The target, a thioredoxin from Myxococcota: MIRKCLSCGAKNRVPPDRLHQGPTCGQCKASLGPLDHPVALAHERGFDEFVRGASLPVLVDFWAPWCGPCRIVGPELEKLAKKHAGKLVVAKLNTEDVPAVARRFQISSIPTMVLFRAGKEAQRLSGAMPANAIEAELGL

The starting binder, an antibody Fv: VH: EVQLVQSGAEVKKPGASVKVSCKASGYDFFVGSIHWVRQAPGQGLEWIGGIAPLFNPAIYRRKFQGRVTMTADTSTSTVYMELSSLRSEDTAVYYCARRRNDELDYWGQGTLVTVSS VL: DVQVTQSPSSLSASVGDRVTITCRSSQSVSDYYFGIGLSWYLHKPGKAPQLLIYEASTRASGVPDRFSGSGSGTDFTLTISSLQPEDFATYYCMQTFYLPVTFGQGTKVEIK

Co-folded model of the target and the binder:
């Protein structure tokens, strides 16, 4: 994944298997900090590599631009990404842009959130709800 | 090379219907959605609605609800827009455009629909 | 619905001029999760619209450097740093953050 350094602005590639580590900027050596914002998964290969390689649980939000409830749940997932930084990665996948993944996981309604542990689906939850309800339902 | 090719110009009488086609090529038809935008003479661009071939949910601007139907034929990679109960103010150039990454990145050539009594 | 208002509605300019067009939405069309749902299009009579700028500031492929965009929230700007003969057209901003998708009314850039 690509992370921007807050100190110098350089873009850095951080492998998913190092998300639990304290990654540093390759240009200025400043800490990048824990991942505390949702990651966009823009294509099928990127989804597979990220989810399979991640060293943390990954909560993937399957959404679409025309989905009103998706817009409601997005800010709540932002809260979870920040709150659980270093312990959970939140990712998002636009089902219009990556239909192959949506079909593979049989996503039939949106938003659908799928929790992955060690590269495998552990739980899923559909519908918009507040961050605390998502935590309760997924045991976070 | 992504291309959207629309059917030809139509002349219709008030009360009739028109069905405009938009054939997509050069990309996976299941990626993104197809949206329809029109421009009446002397007016700006107006969004009509859109359809995502993967899930088949058509969405329409409220003012067209009940008069417009959008369908996708995945076997021919073609989207259709049908507008019924035509009025003179429906005279416009109708464009299809692909929506991907929140942008209308490729546009069809446009289809002039003229509604005259 | 989100109203999108452009200013000015028209302007006259000479080749080489710096041109600035503004776009204001009735509510924020950006947030941290979804980014910025605002784009700019060029439209000439008899031609299909052409995407210039997306996500407020990113130039589409093949768009010259003289086009730039900025802004977030409710206030956005398209700038043409040195107007060229081929730039005389009508410019539209479009928001896609909310449904329905809405366009600004257009800004016609005419030769002085």
């Amino acid at each position: 994944m690509i992370r921007k350094c807050l100190s110098c602005g350089a873009k850095n590639r951080v492998p998913p298997d190092r998300l639990h580590q304290g990654p540093t900027c390759g240009q200025c050596k400043a800490s990048l900090g824990p991942l505390d914002h949702p990651v966009a998964l823009a294509h099928e290969r990127g989804f597979d590599e990220f989810v399979r390689g991640a060293s943390l649980p990954v909560l993937v939000d399957f959404w679409a631009p025309w989905c009103g409830p998706c817009r409601i749940v997005g800010p709540e997932l932002e809260k979870l990404a920040k709150k659980h930084a270093g312990k959970l990665v939140v990712a998002k996948l636009n089902t219009e842009d990556v239909p192959a993944v949506a079909r593979r996981f049989q996503i039939s309604s949106i938003p659908t959130m799928v929790l992955f542990r060690a590269g495998k689906e552990a739980q899923r939850l559909s519908g918009a709800m507040p961050a605390n309800a998502i935590e309760a339902e997924l045991g976070l | 090379e992504v291309q959207l090719v629309q059917s030809g110009a139509e002349v219709k009488k008030p009360g009739a219907s028109v069905k405009v086609s938009c054939k997509a090529s050069g990309y996976d038809f299941f990626v993104g959605s197809i949206h329809w935008v029109r421009q009446a003479p002397g007016q700006g661009l107006e969004w009509i609605g859109g359809i995502a071939p993967l899930f088949n949910p058509a969405i329409y601007r409220r003012k067209f609800q009940g008069r417009v139907t959008m369908t996708a034929d995945t076997s021919t990679s073609t989207v259709y827009m049908e507008l019924s109960s035509l009025r003179s103010e429906d005279t416009a150039v109708y464009y299809c455009a692909r929506r991907r990454n929140d942008e209308l990145d490729y546009w069809g050539q446009g289809t002039l629909v003229t509604v005259s009594s | 619905d989100v109203q999108v208002t452009q200013s000015p509605s028209s302007l006259s300019a000479s080749v080489g001029d710096r041109v600035t067009i503004t776009c204001r939405s009735s509510q924020s069309v950006s947030d941290y999760y979804f980014g910025i749902g605002l784009s700019w299009y060029l439209h000439k009579p008899g031609k299909a619209p052409q995407l210039l700028i997306y996500e407020a500031s990113t130039r589409a492929s093949g768009v010259p450097d003289r086009f730039s965009g900025s802004g977030s929230g409710t206030d956005f700007t398209l700038t043409i740093s040195s107007l060229q003969p081929e730039d005389f057209a009508t410019y539209y901003c479009m928001q896609t953050f909310y449904l329905p998708v809405t366009f600004g009314q257009g800004t016609k850039v005419e030769i002085k």

The site spanned exposed nonpolar residues, including Trp63, Trp66 and Pro99, and charged ones, including Arg71, Glu78 and Glu96. At the start, the heavy chain covered Trp66 and the region around Glu96, while the light chain lay along the helix bearing Arg71 and reached the strand residues Asp61 and Lys92.

Binder residues are prefixed H: (heavy) or L: (light), target residues have no prefix, and numbering is sequential along each chain. All structures and outcomes here were computed, and no binding was measured.

## Design 1: H:D102T

H:D102T ranked better than the starting binder and became the current lead. In CDR-H3, H:Asp102 had only grazed Pro65, and the threonine kept no consistent contact with the target. Elsewhere, H:Leu54 gained packing on Thr95, while H:Ile59 left Trp66. These contacts did not clearly explain the gain.

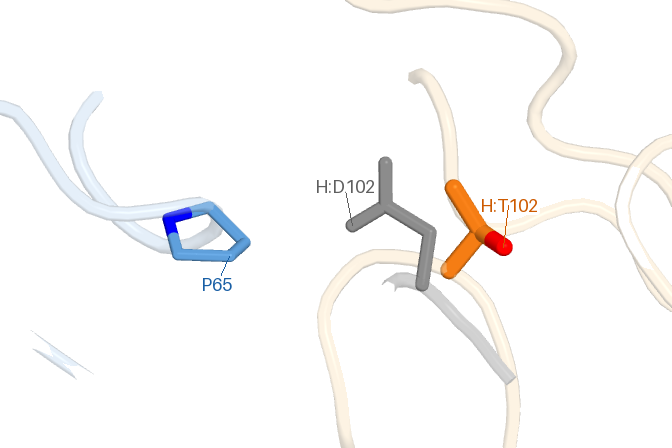
H:D102T beside Pro65, with the old side chain in gray, the new one in orange and the target in blue. In every panel, a dashed line is a polar contact in that particular model; the discussion ignores those that don't recur across predictions.

## Design 2: H:S33G + H:F55Y + L:Y33M

The predicted effect of H:S33G + H:F55Y + L:Y33M was strongly negative. In the current lead, H:Ser33 lay at the edge of Glu96, and H:Phe55 rested against Trp66, Thr95, Ile107 and Ile110. L:Tyr33 nestled among Pro38, Gly74, Leu77, Glu78 and Lys92 and hydrogen-bonded to Asp61. The variant could not be placed reliably, and no single edit could be blamed.

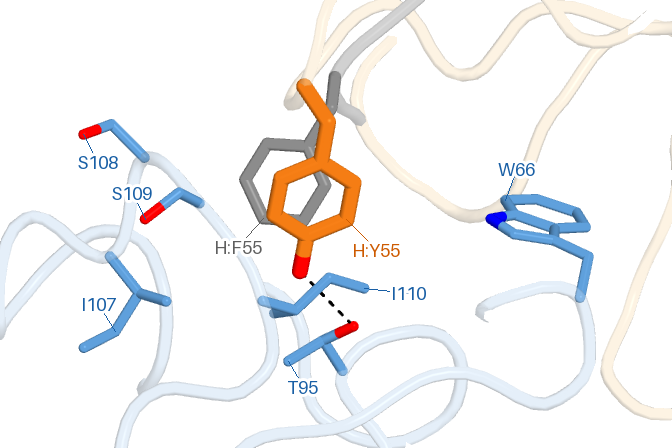
H:F55Y with target Trp66, Thr95 and the stretch from Ile107 to Ile110.

## Design 3: H:A52S

H:A52S left the ranking essentially unchanged and was not kept. Alanine and serine both sat against Trp66, suggesting that this CDR-H2 position accepted either small side chain.

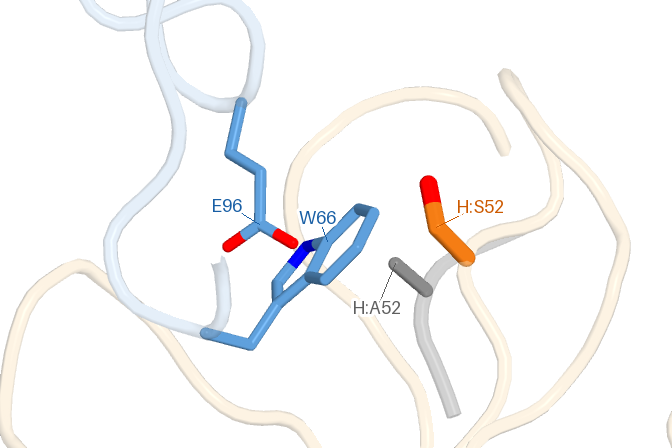
H:A52S near target Trp66 and Glu96.

## Design 4: H:R100Q

H:R100Q was predicted to diminish binding. H:Arg100 in CDR-H3 had formed a salt bridge with the loop residue Asp97, which glutamine only brushed. Loss of the charge pair was the likely cost, and the arginine stayed.

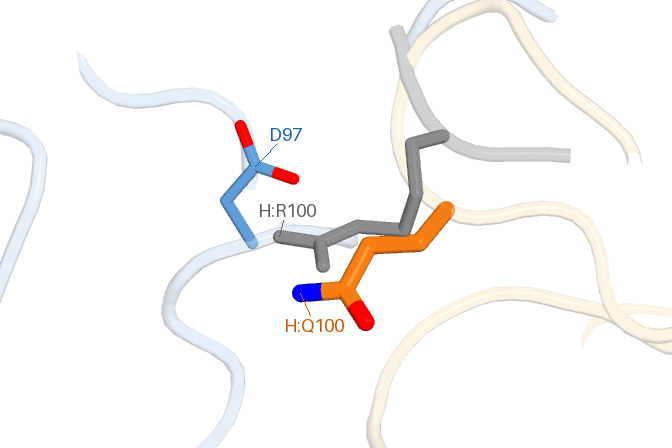
H:R100Q opposite target Asp97.

## Design 5: H:A52S + L:F34H + L:T96A

H:A52S + L:F34H + L:T96A was superior by the score, and all three edits entered the current lead. In CDR-L1, L:Phe34 had contacted Trp63, Cys70, Arg71 and Gly74; the smaller, more polar histidine retained Trp63 and Arg71. H:Ser52 still met Trp66, and L:Ala96, like the threonine before it, hardly reached Arg71. H:Phe55 added a contact with Ser108, and H:Ile59 returned to Trp66.

Since H:A52S alone had been neutral, the light-chain edits were plausible contributors, but neither was tested separately.

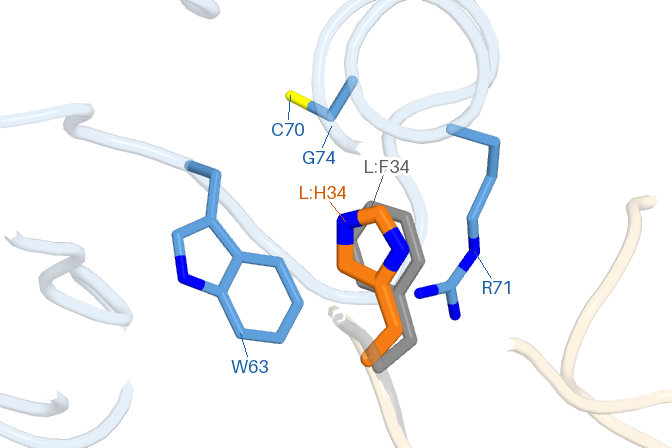
L:F34H among target Trp63, Cys70, Arg71 and Gly74.

## Design 6: H:S33K

H:S33K ranked far worse than the current lead. The CDR-H1 serine had hydrogen-bonded to Glu96, whereas the lysine variant yielded no dependable model of the complex. Lysine can pair with glutamate, but it was probably too long for this space.

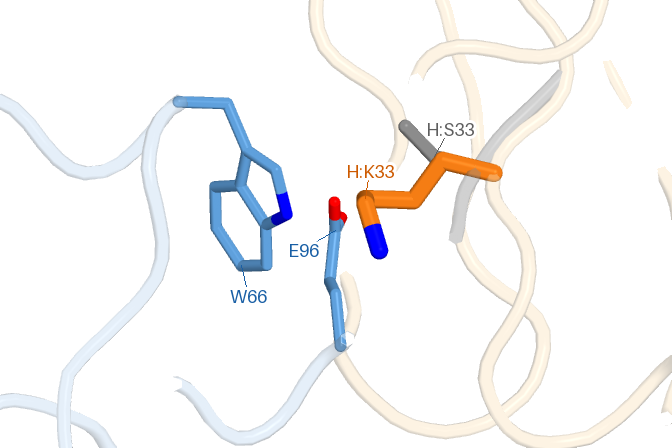
H:S33K overlaid on the earlier design's pose, with target Trp66 and Glu96.

## Design 7: H:T102D

H:T102D was predicted to stabilize the complex and was carried forward. Threonine had made only glancing contact with Arg71, while the restored aspartate formed a salt bridge with it. H:Asn101 also gained a hydrogen bond to Asn94.

This reversed Design 1, yet both steps improved the ranking. The starting aspartate had lacked this salt bridge, so the intervening edits may have changed its surroundings enough to make the charge useful.

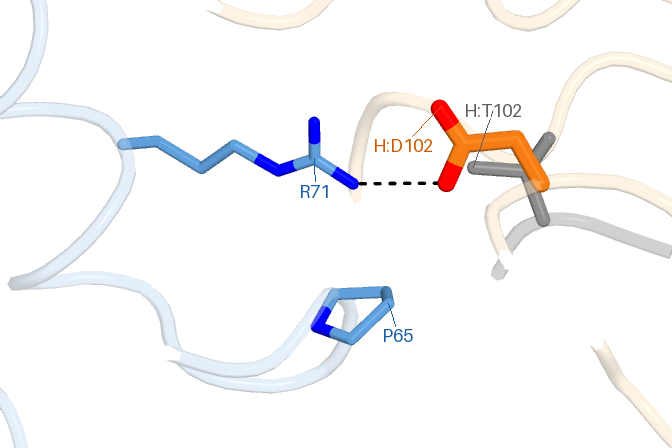
H:T102D with target Pro65 and Arg71.

## Design 8: H:F55G

With H:F55G, the design was inferior by the score and was set aside. The CDR-H2 phenylalanine had covered Trp66, Thr95, Ile107, Ser108 and Ile110, and glycine held none of them. H:Asn56 picked up contact with Trp66 as H:Ser52 lost it. That exchange apparently could not replace an aromatic ring on a largely hydrophobic patch.

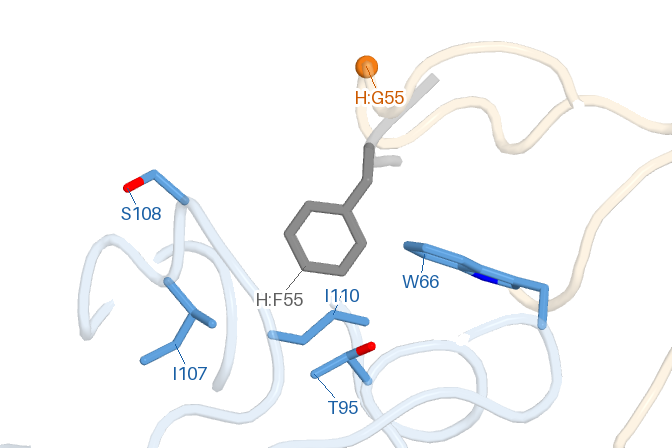
H:F55G facing target Trp66, Thr95, Ile107, Ser108 and Ile110.

## Design 9: H:L54Y

The predicted effect of H:L54Y was neutral, so the current lead kept leucine. H:Leu54 in CDR-H2 had lain against Thr95, Pro99 and Arg103. Tyrosine instead leaned on Ala102 and Arg103 and hydrogen-bonded to the backbones of Ala102 and Ile107, while H:Phe30 lost contact with Arg103. The new bonds seemed only to offset the packing given up.

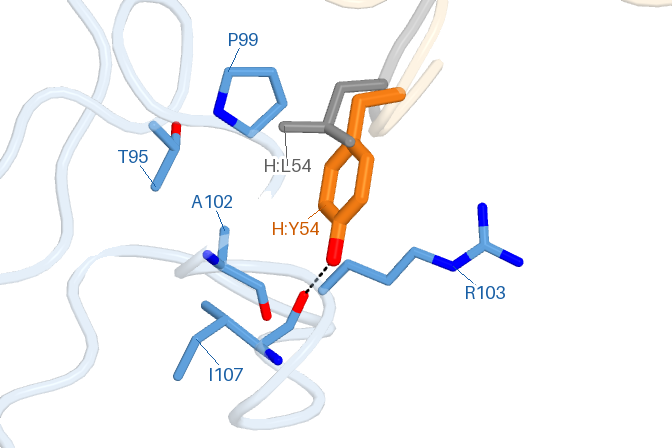
H:L54Y among target Thr95, Pro99, Ala102, Arg103 and Ile107.

## Design 10: L:Y32S

L:Y32S was predicted to boost binding and joined the current lead. The CDR-L1 tyrosine had merely skimmed Glu78, whereas serine hydrogen-bonded to it. Its neighbor L:Tyr33 gained a backbone hydrogen bond to Glu78 and lost its packing on Asp61, though their hydrogen bond remained. The shorter side chain probably let the loop engage this helical glutamate more closely.

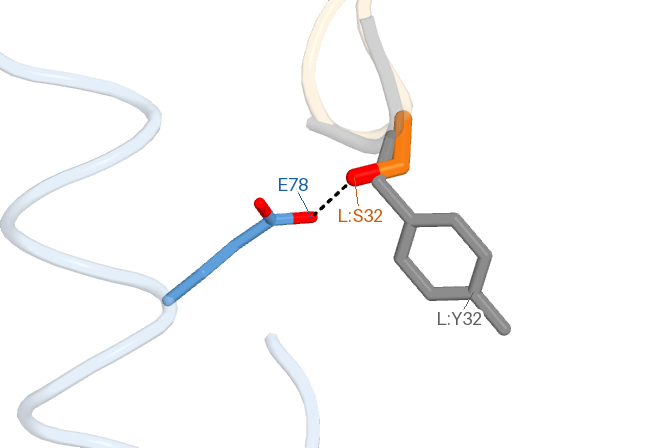
L:Y32S next to target Glu78.

## Design 11: H:S52W

H:S52W ranked worse and was dropped. Tryptophan preserved the serine's contact with Trp66 and added both packing and a hydrogen bond to Glu96. However, H:Ser33 lost its own bond to Glu96. Unlike alanine or serine, the bulky ring appeared to displace a more valuable interaction.

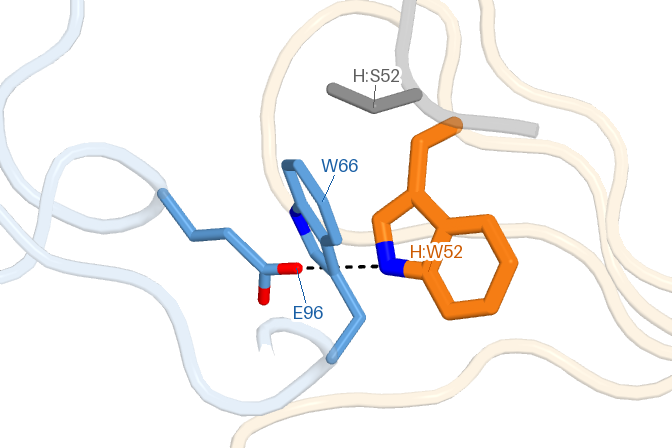
H:S52W with target Trp66 and Glu96.

## Design 12: H:S33I

H:S33I was predicted to destabilize the complex severely. Isoleucine pressed against Trp66 and Glu96 but had no hydroxyl to replace the serine's hydrogen bond. The backbone bond between H:Gly32 and Glu96 also disappeared, as did the contact of H:Leu54 with Thr95. Together with the lysine result, this suggested a need for a small polar residue, and serine remained.

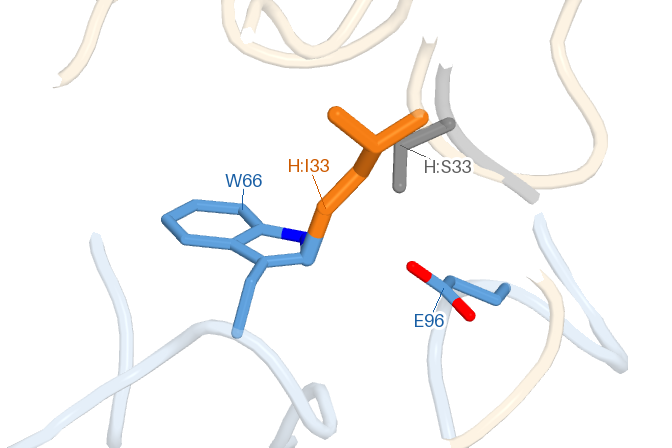
H:S33I beside target Trp66 and Glu96.

## Design 13: H:G32H

By the score, H:G32H was far inferior to the current lead. Glycine had made a backbone-to-backbone hydrogen bond with Glu96, which histidine scarcely reached. H:Phe30 also left Pro99, and H:Leu54 left Thr95. The added side chain probably kept CDR-H1 from lying close to the target, with effects that spread into CDR-H2.

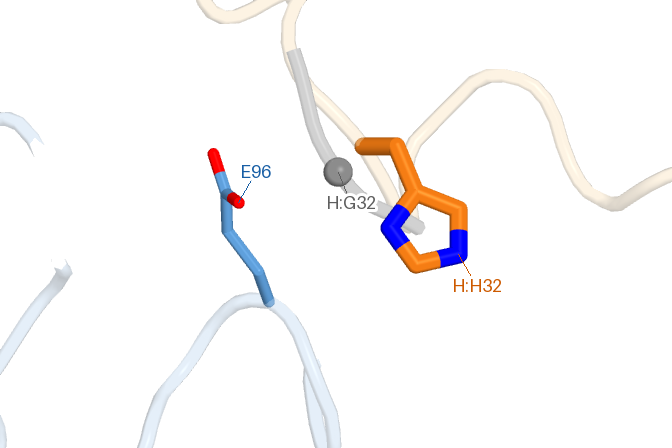
H:G32H near target Glu96.

## Design 14: H:R99W + L:Y33D + L:L99N

H:R99W + L:Y33D + L:L99N had a large negative predicted effect and was not kept. Beforehand, H:Arg99 had rested on Pro65 near the like-charged Arg71, L:Leu99 had lightly touched Trp66, and L:Tyr33 had combined broad packing with hydrogen bonds to Asp61, Glu78 and Lys92.

No trustworthy arrangement emerged for the variant. Replacing the tyrosine ring with a negative charge near Asp61 and Glu78 was a plausible cause, but the edits were not separated.

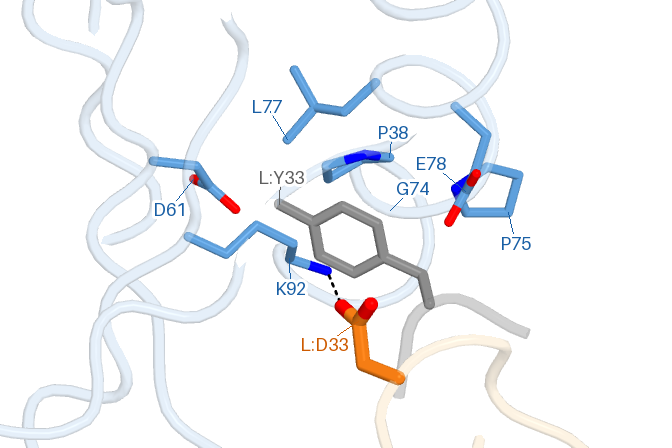
L:Y33D among target Pro38, Asp61, Gly74, Pro75, Leu77, Glu78 and Lys92.

## What the target wants from a binder

Design 10 was the best overall and ranked far better than the start, from which it differed by H:A52S + L:Y32S + L:F34H + L:T96A. Its interface was predicted with confidence.

Its sequence: VH: EVQLVQSGAEVKKPGASVKVSCKASGYDFFVGSIHWVRQAPGQGLEWIGGISPLFNPAIYRRKFQGRVTMTADTSTSTVYMELSSLRSEDTAVYYCARRRNDELDYWGQGTLVTVSS VL: DVQVTQSPSSLSASVGDRVTITCRSSQSVSDSYHGIGLSWYLHKPGKAPQLLIYEASTRASGVPDRFSGSGSGTDFTLTISSLQPEDFATYYCMQAFYLPVTFGQGTKVEIK

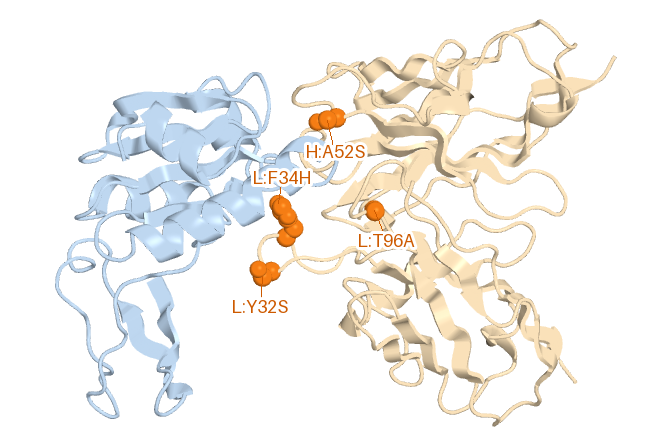
The whole final complex, with the target in pale blue, the binder in pale orange and side chains that differ from the start as orange spheres.

Around Glu96, the predictions favored small residues: H:Gly32 for the backbone hydrogen bond, H:Ser33 for a short polar contact, and alanine or serine at H:52 against Trp66. The neighboring hydrophobic surface suited larger side chains, with an aromatic H:Phe55 and either leucine or tyrosine at H:54. In CDR-H3, complementary charges were preferred: H:Arg100 for Asp97, and H:Asp102 when it could pair with Arg71.

On the light chain, the favored arrangement had L:Ser32 bonding to Glu78, L:Tyr33 bridging the helix and strands, and the rings of L:His34 and L:Phe97 against Arg71, although the last three residues were never varied alone.

The predictions argued against bulk at H:32, H:33 and H:52, removal of the H:Phe55 ring, and loss of the H:Arg100 charge. Added contacts did not improve the ranking when they cost the heavy chain its existing hydrogen bonds to Glu96.